The target is a tail assembly chaperone.

Target sequence: MATDKPTVHYSTAKLSKESKDVDPFRVALSNSKVITFPDLMALESEEAEELLDRIEQLRSTWNVLDDWLSKEDAALLRAEKLTRAQLLRLMKTASKYYQDEYADLGEAAASAR

Starting binder sequence: SEENEQQFQAIEALLARATPEQRAEQAPVTVARIAFLSFAVYADVIEEGDDPEEAERLLARLRRLKRRVEREARAA

The two are predicted to dock like this:
């Protein structure tokens, strides 16, 4: 009875092994410590969707950063006491890095045909 | 800005070249790319003084593209 044991065509384990890693964006702070803006595509899907929605909705910068960065890295960034303009520029730079990485991934996939 | 419009056009061009299977497989990457471009459009209004009405029009186009990508991926 084939209906009792369906064919398995794929697995989450295989998916995890096939996932392409994007090098996370790292920022050196004035005290020589390094913080990381993690790759949002490496987050669990529901968490990533919520964070991407917050980014898209153009709301409080620190609400986005507290969800994006680890607690330790967010505290280190707060200690820098950047102006609002400097903080927006940093977030734009981090976003641009991942925009470019995702564009490269898409172009490579299309060209592989 | 002109850079943001070029990035939007680049996303559309890539989608036009892709097969339906590629679009579905890459949909999460495309949605992330759209989200970050949306932030860049917003940041340019505040940081570079871009026209907020033009930015809102581009943001509306980005939302429609995102919904199209998501709808197509679910149908695949």
């Amino acid at each position: 009875m084939a209906t009792d044991k369906p064919t398995v065509h794929y697995s989450t384990a295989k998916l995890s092994k096939e996932s392409k890693d994007v090098d996370p964006f790292r920022v050196a702070l004035s005290n020589s410590k390094v913080i990381t803006f993690p790759d949002l595509m490496a987050l669990e899907s529901e968490e990533a969707e919520e964070l991407l929605d917050r980014i898209e909705q153009l709301r409080s910068t620190w609400n986005v950063l507290d969800d994006w960065l680890s607690k330790e890295d967010a505290a280190l960034l707060r200690a820098e006491k950047l102006t609002r303009a400097q903080l927006l520029r940093l977030m734009k730079t981090a976003s641009k890095y991942y925009q470019d990485e995702y564009a490269d991934l898409g172009e490579a996939a299309a060209s592989a045909r | 800005s002109e850079e943001n419009e070029q990035q939007f056009q680049a996303i559309e061009a890539l989608l036009a070249r892709a097969t339906p299977e590629q679009r579905a497989e890459q949909a999460p990457v495309t949605v992330a790319r759209i989200a970050f471009l949306s932030f860049a459009v917003y940041a340019d209004v505040i940081e570079e003084g871009d026209d907020p009405e033009e930015a809102e029009r581009l943001l509306a186009r980005l939302r429609r593209l995102k919904r199209r990508v998501e709808r197509e991926a679910r149908a695949a």

Nothing here is measured experimentally; both the structures and the effects on binding are computational predictions.

## Candidate 1: p.Arg17Gly

Predicted affinity for the p.Arg17Gly variant goes down relative to the starting design, which remains the reference. Arg17, in the binder's first helix, forms a salt bridge with target Glu107. The variant cannot be placed reliably on the target, so the cause is uncertain, but glycine removes the whole side chain and may loosen the helix.

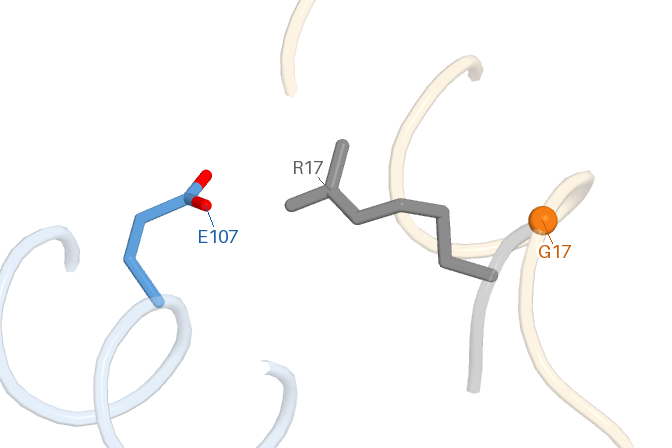
The p.Arg17Gly site, with the old side chain in gray, the new residue in orange and target Glu107 in blue. These views use one predicted model apiece and draw its polar contacts as dashes; only those that persist from model to model count as bonds in the text.

## Candidate 2: p.Gln22Leu

What p.Gln22Leu produces is much weaker predicted binding. Gln22, in the binder's second helix, hydrogen-bonds to the backbone of target Ala109 and rests against target Arg113. Leucine cannot make that bond, which may contribute, although there is no dependable model of the new complex.

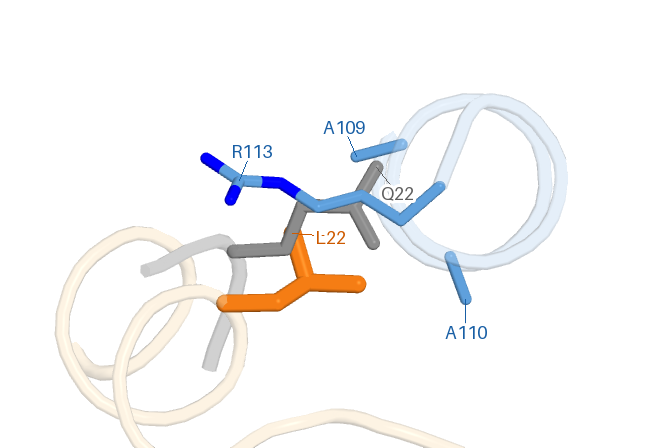
The p.Gln22Leu site with target Ala109, Ala110 and Arg113.

## Candidate 3: p.Glu3Lys

With p.Glu3Lys, the computed affinity stays about where it was. The charge reversal in the first helix removes a salt bridge to target Lys96 and puts no lasting contact in its place, so that ion pair appears dispensable.

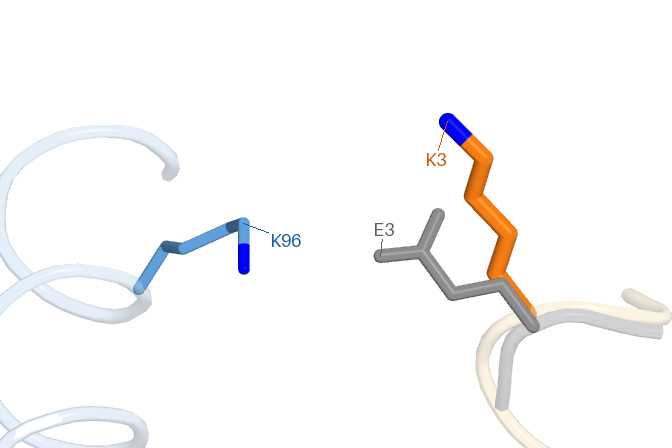
The p.Glu3Lys site with target Lys96.

## Candidate 4: p.Ala40Asp

Once p.Ala40Asp is introduced, the design is predicted to bind much more tightly, and it becomes the reference. Ala40, in the second helix, only grazes target Gln99, whereas aspartate hydrogen-bonds to both Ser95 and Gln99 of the target. The backbone hydrogen bond of binder Phe36 also moves from Gln99 to Ser95. The gain probably comes from giving these polar target groups a short, well-placed acceptor.

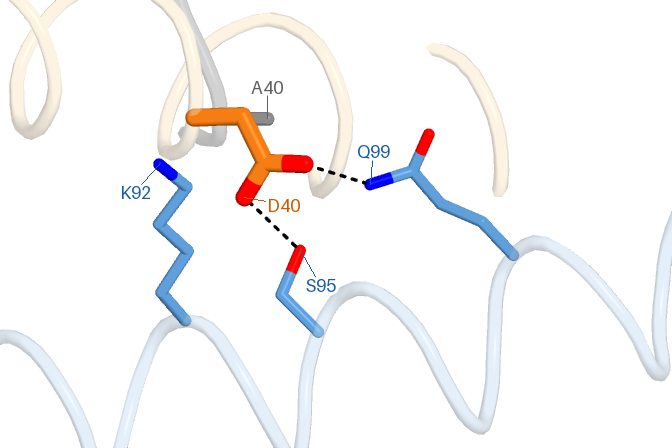
The p.Ala40Asp site with target Lys92, Ser95 and Gln99.

## Candidate 5: p.Gln7Arg

The p.Gln7Arg variant looks, in prediction, like a better binder than the reference and replaces it. Gln7, in the first helix, scarcely reaches target Gln99. Arginine hydrogen-bonds to that residue, lies along target Lys96 and forms a salt bridge with target Asp100. Its greater length and positive charge seem to suit this stretch of target helix.

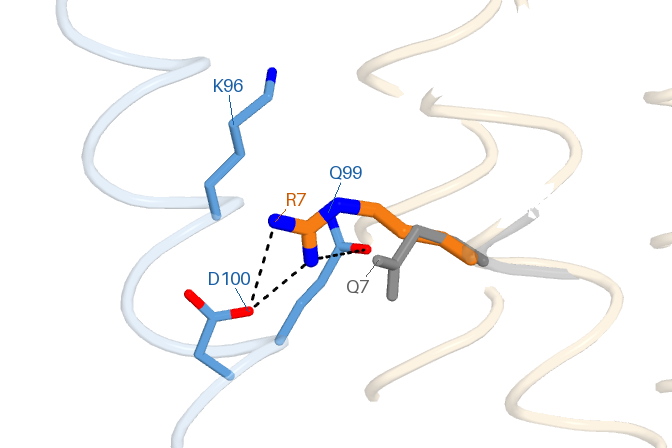
The p.Gln7Arg site with target Lys96, Gln99 and Asp100.

## Candidate 6: p.Val29Pro

Predicted affinity for the p.Val29Pro variant goes down. Proline keeps valine's contact with target Tyr102 and adds target Leu105, while binder Gln22 meets target Ala110. However, binder Arg7 loses its hydrogen bond to target Gln99, and binder Gln26 leaves target Ala109. Proline lacks a backbone amide hydrogen and may distort the second helix enough to outweigh the added contacts.

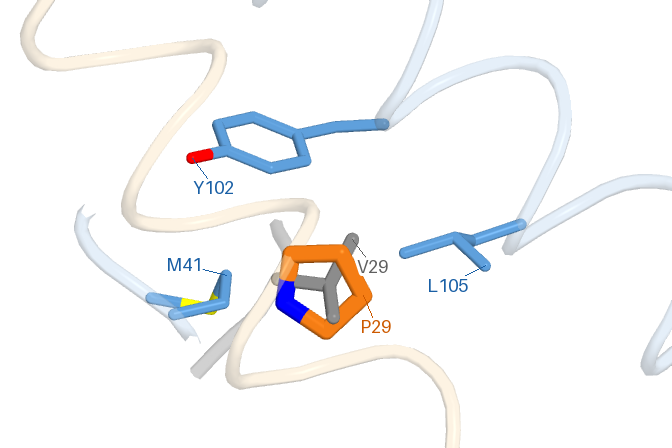
The p.Val29Pro site with target Met41, Tyr102 and Leu105.

## Candidate 7: p.Gln26Met

What p.Gln26Met produces is essentially unaltered binding in the model. This second-helix position retains target Ala109 and gains target Gly106. Elsewhere, binder Gln22 picks up target Ala110, and binder Arg7 gives up its bond to target Gln99. These small changes may cancel, and the substitution is not kept.

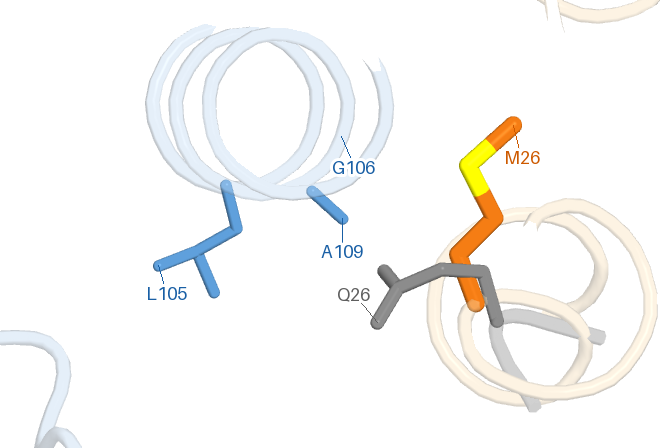
The p.Gln26Met site with target Leu105, Gly106 and Ala109.

## Candidate 8: p.Tyr42Arg

With p.Tyr42Arg, the predicted affinity rises, and the variant becomes the reference. Tyr42, in the second helix, leans on Leu58 in a target loop. Arginine preserves that contact, lies against target Gln57, and hydrogen-bonds to both Gln57 and the backbone of target Glu56. Its aliphatic stem apparently stands in for the ring while its tip adds polar bonds, enough to offset the loss of the bond between binder Arg7 and target Gln99.

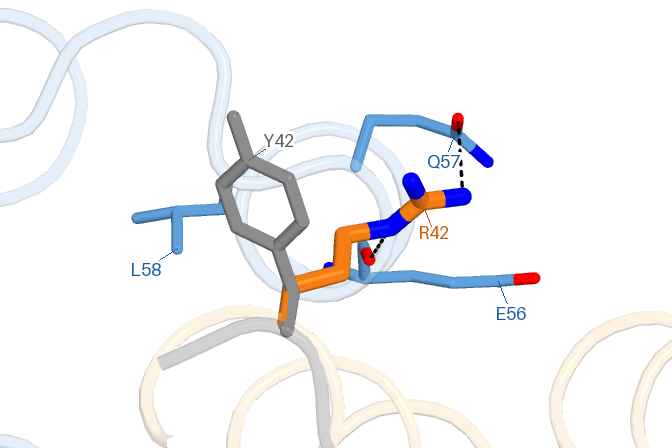
The p.Tyr42Arg site with target Glu56, Gln57 and Leu58.

## Candidate 9: p.Phe39Asn

Once p.Phe39Asn is introduced, the design is expected to be a far weaker binder. Phe39 projects from the second helix against target Ile55, Leu58, Met91 and Lys92. No trustworthy complex emerges for the variant, but a small polar amide is presumably a poor match for this largely hydrophobic patch.

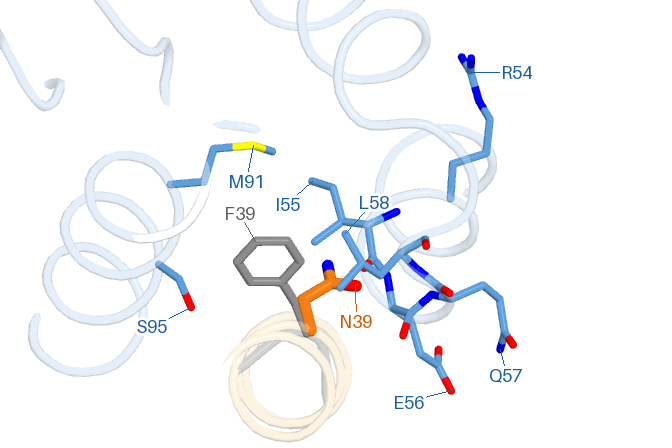
The p.Phe39Asn variant laid onto the reference pose, with target residues including Ile55, Leu58 and Met91.

## Candidate 10: p.Phe36Trp

The p.Phe36Trp variant is modelled as a much worse binder than the reference. Phe36, in the second helix, nestles among target Leu40, Ile55, Trp68, Ser95, Tyr98, Gln99 and Tyr102. Tryptophan gains target Met41 but loses Ile55 and the backbone hydrogen bond to Ser95.

The disturbance spreads: binder Ala32 and Ala35 leave target Leu52, binder Arg42 no longer lies against target Gln57, and binder Arg7 comes close to the like charge of target Lys96. The larger ring probably fits only by displacing the binder.

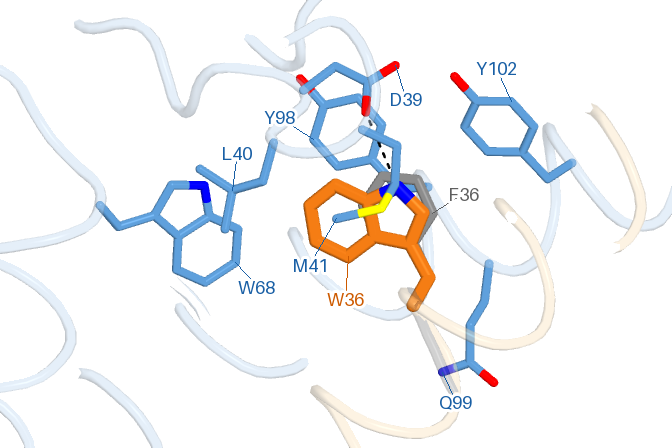
The p.Phe36Trp site, with the old binder laid onto the new pose and target residues including Leu40, Met41, Trp68 and Tyr102.

## Candidate 11: p.Phe36Arg

Predicted affinity for the p.Phe36Arg variant drops steeply, and its position on the target is left unresolved. The pocket around binder Phe36 is mostly aromatic and aliphatic, so burying a charge there is likely to be costly.

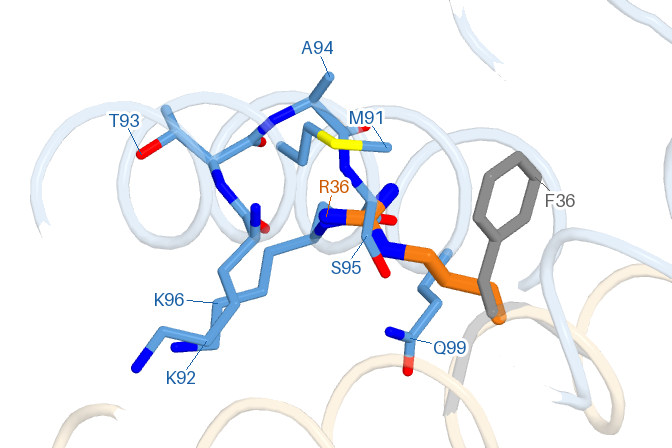
The p.Phe36Arg variant laid onto the reference pose, with target residues including Lys92, Ser95, Lys96 and Gln99.

## Candidate 12: p.Ala18Leu

What p.Ala18Leu produces is little change in computed binding. Ala18 lies in a binder loop and makes no persistent contact, whereas leucine reaches target Ala110. So modest a hydrophobic contact seems to add little, and the reference stands.

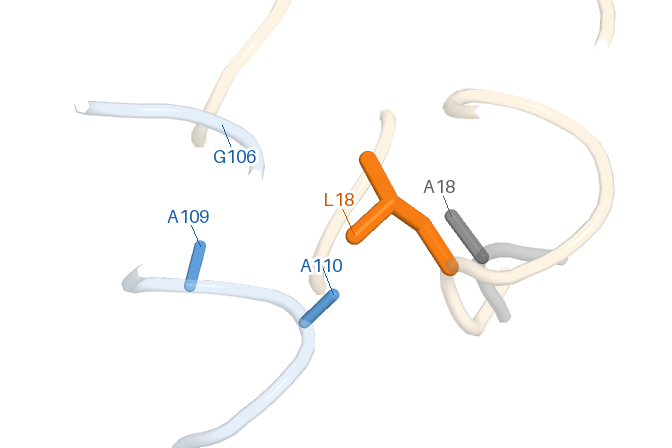
The p.Ala18Leu site with target Gly106, Ala109 and Ala110.

## Candidate 13: p.Arg17Met

With p.Arg17Met, the predicted affinity holds roughly level, and the reference is unchanged. The salt bridge to target Glu107 disappears, and methionine finds no stable partner. The earlier loss with glycine is therefore hard to blame on that bridge alone; a long, flexible residue that favors a helix may be sufficient.

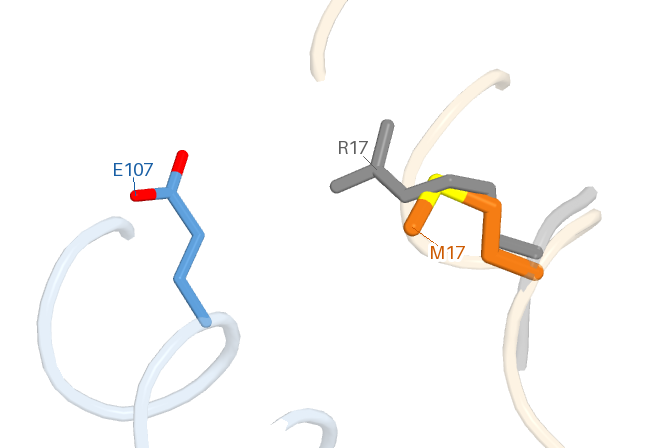
The p.Arg17Met site with target Glu107.

## Candidate 14: p.Arg17Tyr

Once p.Arg17Tyr is introduced, the design becomes a much weaker binder in prediction. Tyrosine cannot form the salt bridge to target Glu107, but neither can the tolerated methionine. The broad, rigid ring may be hard to accommodate, though no reliable complex is available to show this.

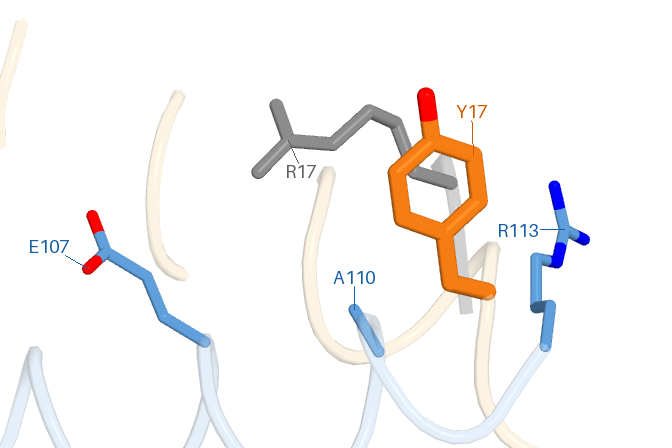
The p.Arg17Tyr site with target Glu107, Ala110 and Arg113.

## Candidate 15: p.Phe36Val

The p.Phe36Val variant looks, by computation, like a far worse binder than the reference, and its binding mode is uncertain. Valine is hydrophobic but probably too short to span the target pocket from Ile55 to Tyr102. Together with tryptophan and arginine, it suggests that this site selects for size and shape as well as nonpolar character.

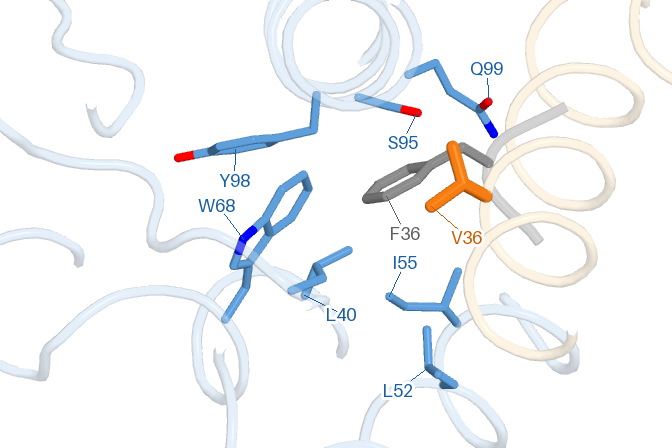
The p.Phe36Val site with target residues including Leu40, Ile55, Trp68 and Tyr98.

## Candidate 16: p.Pro28Ala

Predicted affinity for the p.Pro28Ala variant stays about the same. At this second-helix position, proline and alanine both merely brush target Met41, consistent with a minor role in recognition. The reference keeps proline.

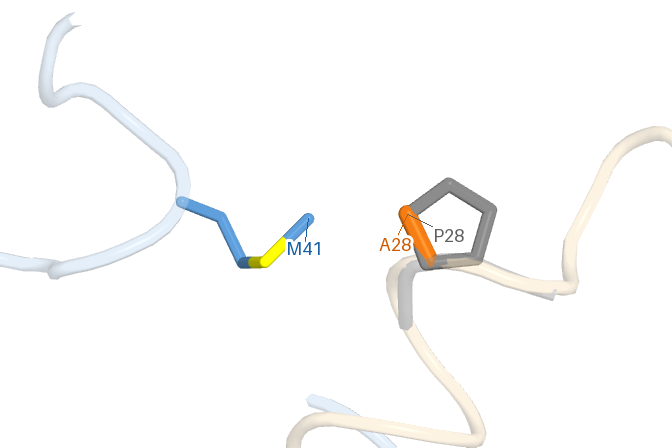
The p.Pro28Ala site with target Met41.

## Candidate 17: p.Glu47Gln

What p.Glu47Gln produces is much the same predicted binding. Glu47, in the second helix, forms salt bridges with target Arg89 and Lys92 and touches target Ala85 and Leu88. Glutamine instead hydrogen-bonds to Lys92 and the Ala85 backbone and rests against Arg89. Neutral bonds appear to compensate for the charged ones, and the substitution is not carried forward.

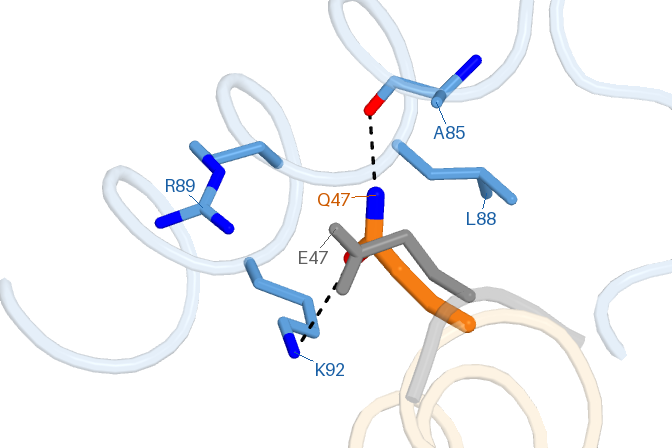
The p.Glu47Gln site with target Ala85, Leu88, Arg89 and Lys92.

## Candidate 18: p.Phe39Trp

With p.Phe39Trp, the modelled affinity falls. Tryptophan keeps all of phenylalanine's target partners and adds Leu88. However, binder Ala32, Ala43 and Ile46 lose their contacts with target Met41, Lys92 and Leu88, respectively. The extra bulk seems to win a local contact at the expense of fit along the helix.

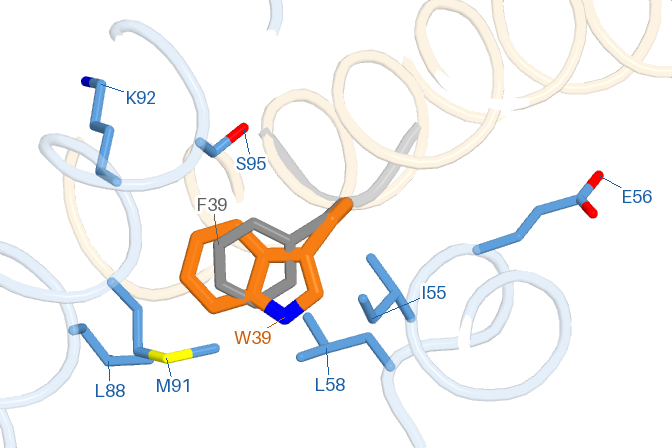
The p.Phe39Trp site with target residues including Ile55, Leu58, Leu88, Met91 and Lys92.

## Candidate 19: p.Asp44Arg

Once p.Asp44Arg is introduced, the design is predicted to bind far more weakly. Asp44, in the second helix, forms a salt bridge with target Lys92. Arginine would turn that attraction into repulsion, a plausible cause, although the variant yields no convincing bound structure.

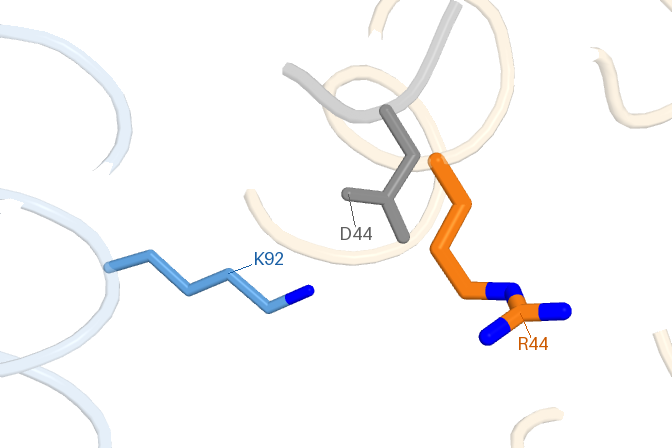
The p.Asp44Arg site with target Lys92.

## The final design and what the target favors

The best design carries p.Gln7Arg + p.Ala40Asp + p.Tyr42Arg. It is predicted to bind far better than the starting design, and its interface is modelled with confidence.

Final binder sequence: SEENEQRFQAIEALLARATPEQRAEQAPVTVARIAFLSFDVRADVIEEGDDPEEAERLLARLRRLKRRVEREARAA

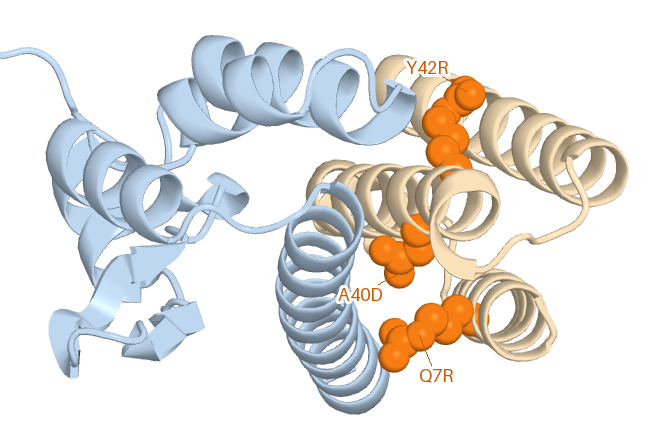
The whole final complex, with the target in pale blue, the binder in pale orange and the side chains that differ from the start as orange spheres.

The predictions favor a binder whose second helix carries most of the interface, with phenylalanine at position 36 in the pocket lined by target Trp68, Tyr98 and Tyr102, and at position 39 against target Ile55, Leu58 and Met91. Around this core they favor matched polar groups on the binder: a short acceptor at 40 for target Ser95 and Gln99, a long donor at 42 for target Glu56 and Gln57, a long cation at 7 for target Asp100, and an acid at 44 for target Lys92. Binder position 17 does best with a long, flexible side chain, and position 22 with glutamine rather than leucine.

The changes to avoid, by these predictions, are replacing either phenylalanine with something bulkier, smaller or polar, and introducing a positive charge at 44, proline at 29, or glycine or tyrosine at 17. Binder positions 3, 18, 26, 28 and 47 tolerate the substitutions tried without clear benefit, so neither an extra contact nor a lost salt bridge necessarily changes the predicted affinity.